# A minibinder for contactin-associated protein-like 5

The target is the laminin G-like domain of contactin-associated protein-like 5 from the dog, Canis lupus familiaris.

Target sequence: AVFEAGTSVTYMFQEPYPVTKNISLSSSAIYADAAPSKENIAFSFVTAQAPSLLLYINSSQDYLAVLLCKNGSLQVRYQLSKEETQVFNIDAENFANRRMHHLKINREGRELAIQVDHQLRLSYNFSSEVEFRAIRSLTLGKVREHLGLDSEIAKANTLGFVGCLSSVQYNQVAPLKAALRHATIAPVTVQGTLMESSC

Starting binder sequence: SEDMTDEERRKYVYGRAMEYIEFVKEHYLAGDFKNFEAAEYVFEELLIDLLFNAVPVEKSDEYDRLMEELFDKEMEEVRNQ

Backbone model:
């Protein structure tokens, strides 16, 4: 999907009524709630803009952010439970170079794996188990409610994201597919112009 | 998963996707979804988890398209009920 400056796609996590519970699946236990024990994040992107904000997950006083710094390096930020922000940098190249890049992030317990393009795979450990509580929203593009954004997030949020994002996934949520194909049933809001594209 | 050949990966994803399609079809015919779009949405959530674990990110769009096409084909006969 193509994002112009100021475009936002916001997926709202609703408790106790997530999108998957808009249907009568009383016999199914396959759906995750808004307080997951893991993060599975994947997407592809093309941009010339740095700094830029690739993905922002808001939870009460916590967040998870994926952004490009001014020099085009990739940064993943975990802010949890008023502890020091955990910041993971991938400086292999300027990712704001108009080439398609592929990102995969998986965290379970203390173990974090980040894969950028096929050839870059990095592993990290947190000092303690990581857990988000009461995730409120996932935003692509520009974060429009930005009370108290950390300075690095605020810098990346100046334009938000301008370019093309595809195959965005957070756990069992596909926010672009929700916005483009399921706007009548998914808890997703689009502001600005969003154009469907495989990039 | 990272050690699978392209052929092995395609076969694995196809088999798992068919399991999810049969699950969704069964519930659709039982009247457990508001409409077809809701059934499709549930399949897509199941598909997301499958693709994350079995498919490199750069091939995710290709497999997503293929599995959506598979879903549409398999659901064609029941869609308008």

All structures and binding outcomes here are computer predictions, not measurements.

## The surfaces around target H182 and H102

The first variant is Y41R. In the starting design, which serves as the parent, binder Y41 in helix 2 packs against target H182, I185 and A186. The edit is predicted to weaken binding. Arginine reaches the same three residues, so the likely difficulty is chemical: a positive charge suits this largely nonpolar patch poorly.

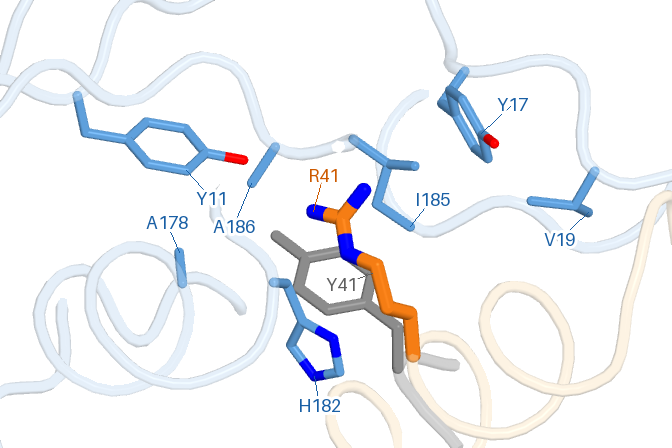
Binder edit Y41R near target H182, I185 and A186, with the old side chain gray, the new one orange and target residues blue. Only one of the repeated predictions is pictured each time, with dashes for its possible hydrogen bonds; the text follows the consensus of the predictions, so the two can differ.

A38Q/E44Y changes two helix 2 residues. Binder A38 only grazes target I185, while E44 rests against target K177 and H182 and hydrogen-bonds to the latter. Predicted binding weakens sharply. Q38 packs against target Y17 and I185, and Y44 retains the packing at its site, but both position 44 and binder E37 lose their hydrogen bonds to target H182. Those losses may explain the result, though neither edit can be blamed alone.

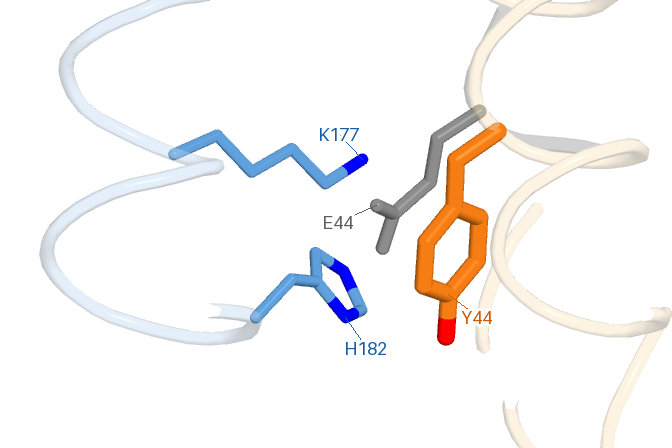
Binder edit E44Y beside target K177 and H182.

In helix 3, E58V replaces a glutamate that lies against target H102 and hydrogen-bonds to target H118. This variant is also expected to bind more weakly. Valine still touches H102 but cannot form the hydrogen bond, and binder E37 loses its packing against target H182. A longer, polar side chain seems better suited to position 58.

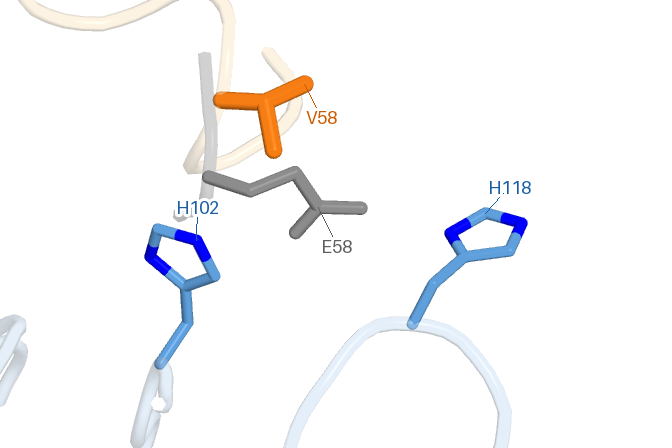
Binder edit E58V with target H102 and H118.

E37I/D49E returns to helix 2. Binder E37 hydrogen-bonds to target H182 and T184 and packs against H182 and I185, whereas D49 only brushes target K38, N40 and Q169. The pair is predicted to weaken binding. E49 gains a salt bridge to target K38 and a hydrogen bond to target Q172, but I37 makes only faint contact. Losing the glutamate's bonds plausibly outweighs the gains.

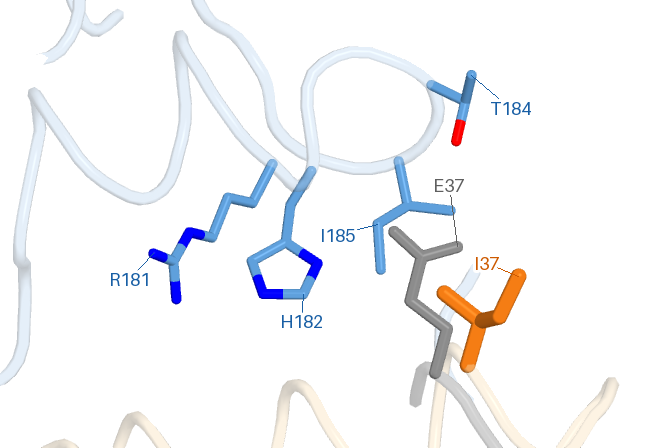
Binder edit E37I near target H182, T184 and I185.

Y41I exchanges the binder tyrosine lying against target H182, I185 and A186 for a branched aliphatic residue. It is predicted to strengthen binding and becomes the parent. Isoleucine keeps H182 and I185, gives up A186 and picks up target Y17. Its compact, uncharged shape probably fits between these residues better than tyrosine or arginine does.

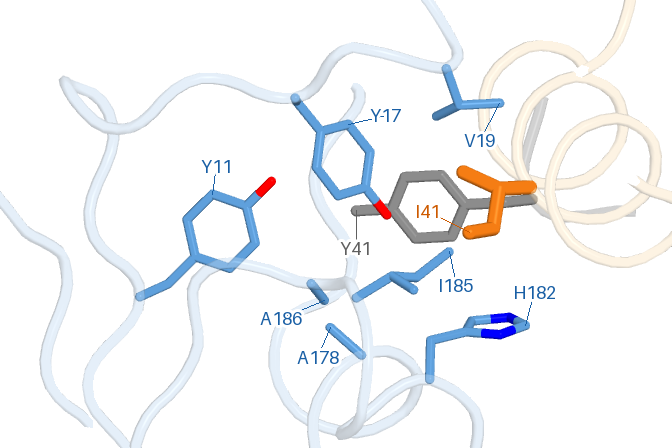
Binder edit Y41I among target Y17, H182, I185 and A186.

E37D/I41V shortens two binder side chains by one carbon each. In the parent, both pack against target H182 and I185; E37 also hydrogen-bonds to H182, and I41 touches target Y17. Modelled binding weakens. D37 keeps its contacts, while V41 trades target I185 for V19. A slightly poorer fit at either position could be responsible.

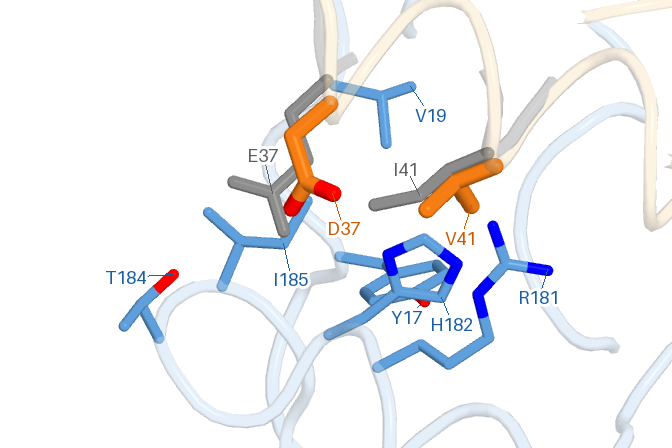
Binder edits E37D/I41V near target Y17, V19, H182 and I185.

## The target's strands and neighbouring loops

F52A removes a helix 2 ring from the binder. F52 contacts target N40, I41, A42, K104, N106 and Q169, mostly strand residues, and makes a backbone hydrogen bond with K104. The predicted weakening is large. Alanine scarcely reaches K104 and Q169, and the hydrogen bond disappears. The ring likely serves as an anchor, covering a broad surface and holding the backbone in place.

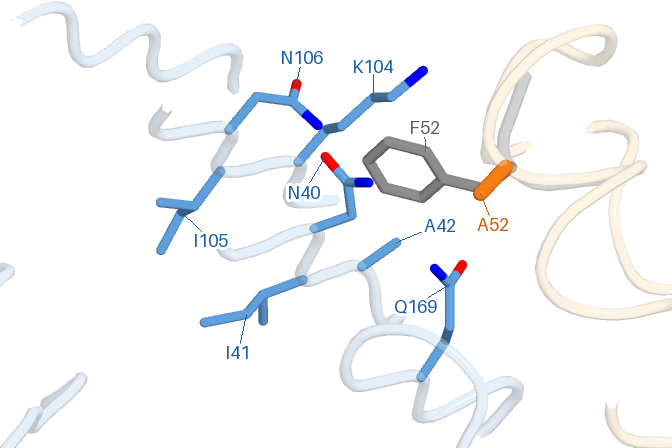
Binder edit F52A with target N40, I41, A42, K104, N106 and Q169.

E37D now appears alone, shortening the binder glutamate that hydrogen-bonds to target H182 and packs against H182 and I185. It too is predicted to weaken binding, so the valine is not needed to account for the E37D/I41V result. Aspartate keeps the hydrogen bond but here loses the packing. Glutamate's extra reach may help, although D37 kept that packing in the double variant, so the contacts are only a partial explanation.

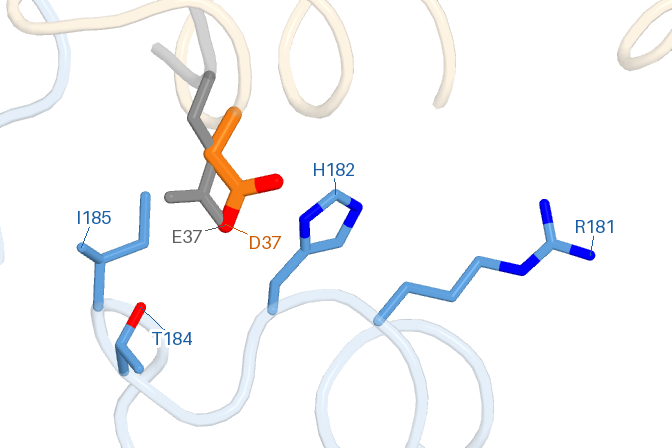
Binder edit E37D beside target H182 and I185.

D49T/S60F alters two lightly engaged binder residues: D49 skims target N40 and Q172, and S60 in helix 3 skims target S167. Together the edits are predicted to strengthen binding, and the variant becomes the parent. T49 packs against target A34 and hydrogen-bonds to its backbone. F60 covers target A42, S167 and Q169, the last of which binder F52 no longer touches. Binder Y20 and F23 also gain contacts with target I30. Filling underused surface probably helps, but the credit cannot be divided between the edits.

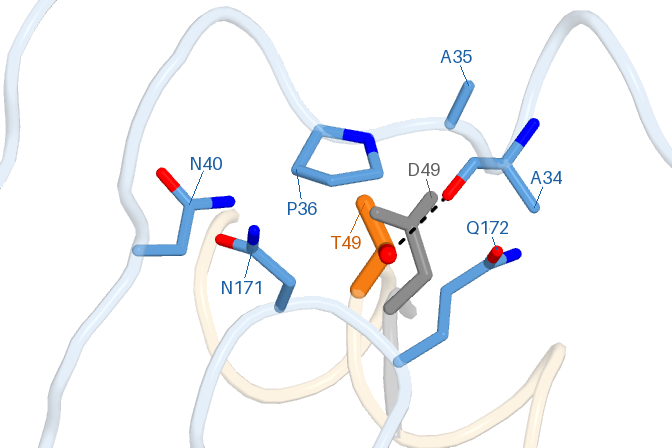
Binder edit D49T near target A34, N40 and Q172.

## The target's N-terminal region and the interface rim

H27A trims a binder histidine in helix 1 that leans on target L25. Predicted binding is essentially unchanged, and the parent is retained. Alanine makes no lasting contact with the target. The histidine may be dispensable because other binder residues, including F33, also cover L25.

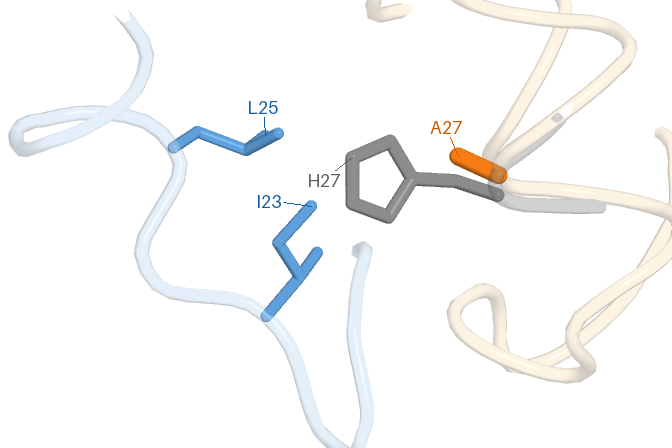
Binder edit H27A near target I23 and L25.

In I41R/E45M, binder I41 starts out against target Y17, V19, H182 and I185, and E45 hydrogen-bonds to target Y31. The combination is expected to weaken binding. R41 hydrogen-bonds to target Y17 and the backbone of Q172 but leaves V19 and I185. M45 exchanges its hydrogen bond for packing against target I30, Y31 and Q172, while binder Y20 and F23 lose I30. As with Y41R, arginine may be a poor match for the nonpolar patch, though methionine could contribute.

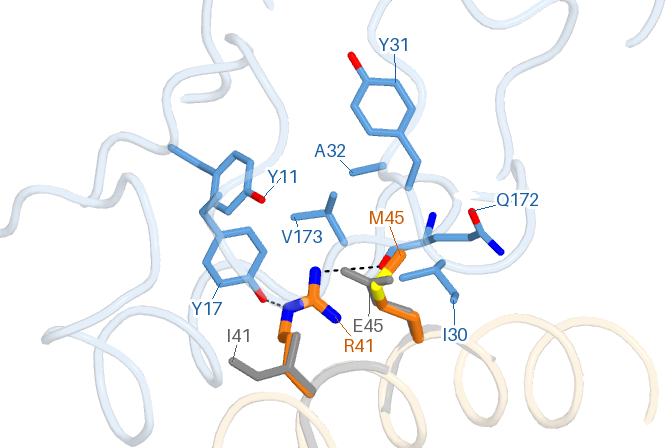
Binder edits I41R/E45M with target Y17, I30, Y31 and Q172.

A38E places an acid where binder A38 touches target V19. It has little effect on predicted binding and is not carried forward. Glutamate keeps the same contact, presumably with its charge toward solvent. This tolerance hints that E44Y was the costlier half of A38Q/E44Y, although the substitution at 38 and the parent both differ.

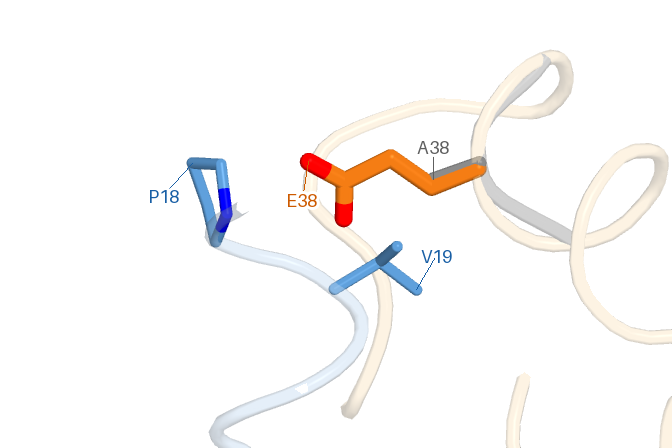
Binder edit A38E beside target P18 and V19.

A17S/K73R changes binder residues in helices 1 and 3, neither in sustained contact with the target. Binding is predicted to stay about the same, so the parent stands. The new residues also remain off the interface, which likely explains why these conservative edits matter so little.

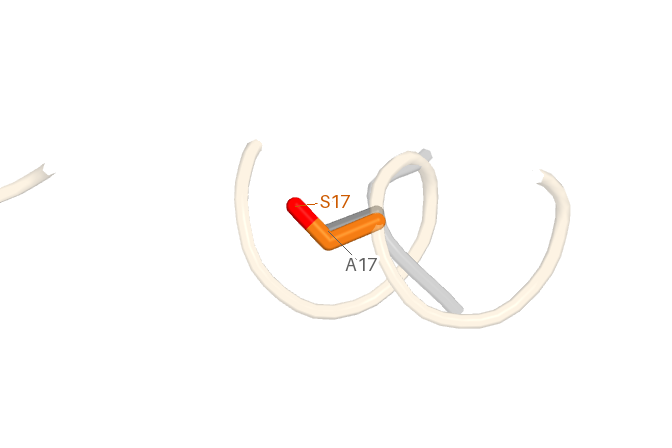
Binder edit A17S, with no target residue close enough to be drawn.

E68M removes the helix 3 carboxylate that forms a salt bridge with target K177. The prediction shows no appreciable change in binding, and E68 is kept. Methionine only grazes the lysine. The bridge may be redundant, since binder D64 pairs with the same residue.

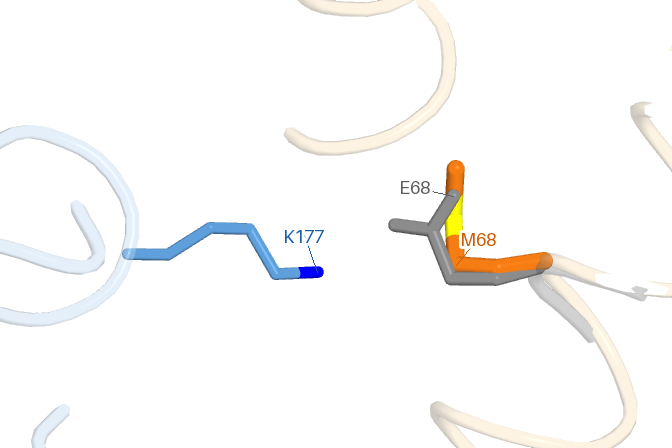
Binder edit E68M beside target K177.

## The helix 2 contact face

H27F/I41A enlarges the binder residue resting on target L25 and shrinks the one spanning target Y17, V19, H182 and I185. The pair is predicted to weaken binding substantially. F27 still touches L25, but A41 reaches only H182, and binder Y20 and F33 lose target I30 and L25, respectively. An underfilled patch at position 41 is a likely cause, though disruption by the new ring cannot be excluded.

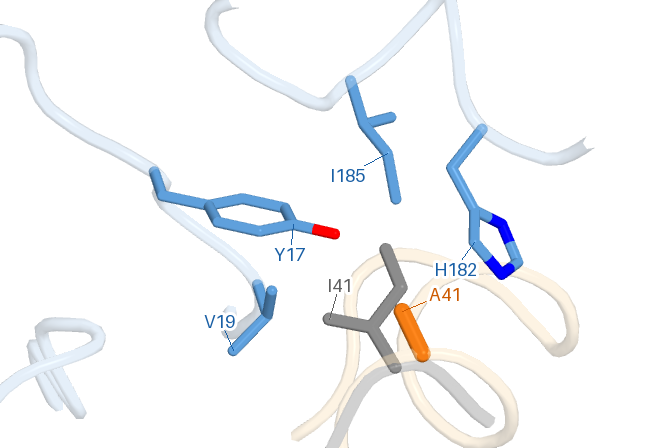
Binder edit I41A among target Y17, V19, H182 and I185.

F52E puts a carboxylate in place of the binder ring that covers target N40, I41, A42, K104 and N106. Computed binding is much weaker. Glutamate keeps the backbone hydrogen bond and adds a salt bridge to K104 and a hydrogen bond to N106, yet packs only against N40. Binder T49 also loses target A34. Taken with F52A, this suggests that the site depends on broad nonpolar coverage, which these polar bonds do not replace.

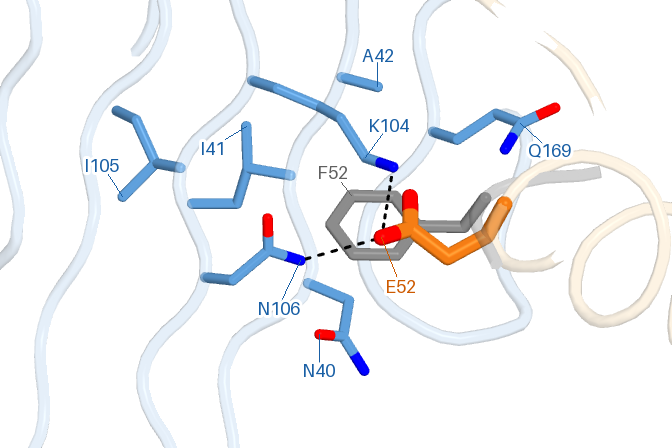
Binder edit F52E with target N40, I41, A42, K104 and N106.

## What the target favors

The best design carries Y41I/D49T/S60F. It is predicted to bind much more strongly than the starting design, with a confidently modelled interface.

Final binder sequence: SEDMTDEERRKYVYGRAMEYIEFVKEHYLAGDFKNFEAAEIVFEELLITLLFNAVPVEKFDEYDRLMEELFDKEMEEVRNQ

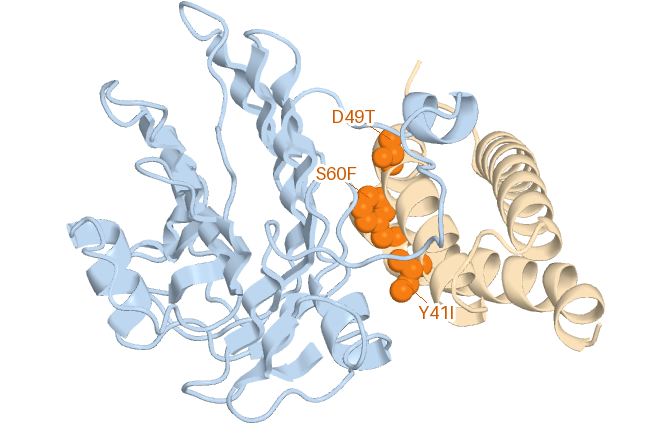
The final complex, with the target pale blue, the binder pale orange and side chains that differ from the start shown as orange spheres.

The predictions favor two nonpolar anchors on binder helix 2: a large ring at 52 over the target's strands, and isoleucine at 41 among target Y17, V19, H182 and I185. They also favor the pairing of a small hydroxyl-bearing residue at binder 49, beside target A34, with an aromatic residue at binder 60, over target A42, S167 and Q169.

Around these, the predictions favor glutamate at binder 37 for target H182 and at binder 58 near target H102 and H118. Glutamates at binder 44 and 45 also seem worth keeping, though each was changed only alongside another edit. Binder positions 17, 27, 38, 68 and 73 accept the modest changes H27A, A38E, E68M and A17S/K73R with little predicted effect.

The predictions argue against shrinking either anchor, placing a charge there, shortening binder E37, or replacing binder E37 or E58 with an aliphatic residue. Above all, they disfavor giving up broad packing in exchange for an extra salt bridge or hydrogen bond.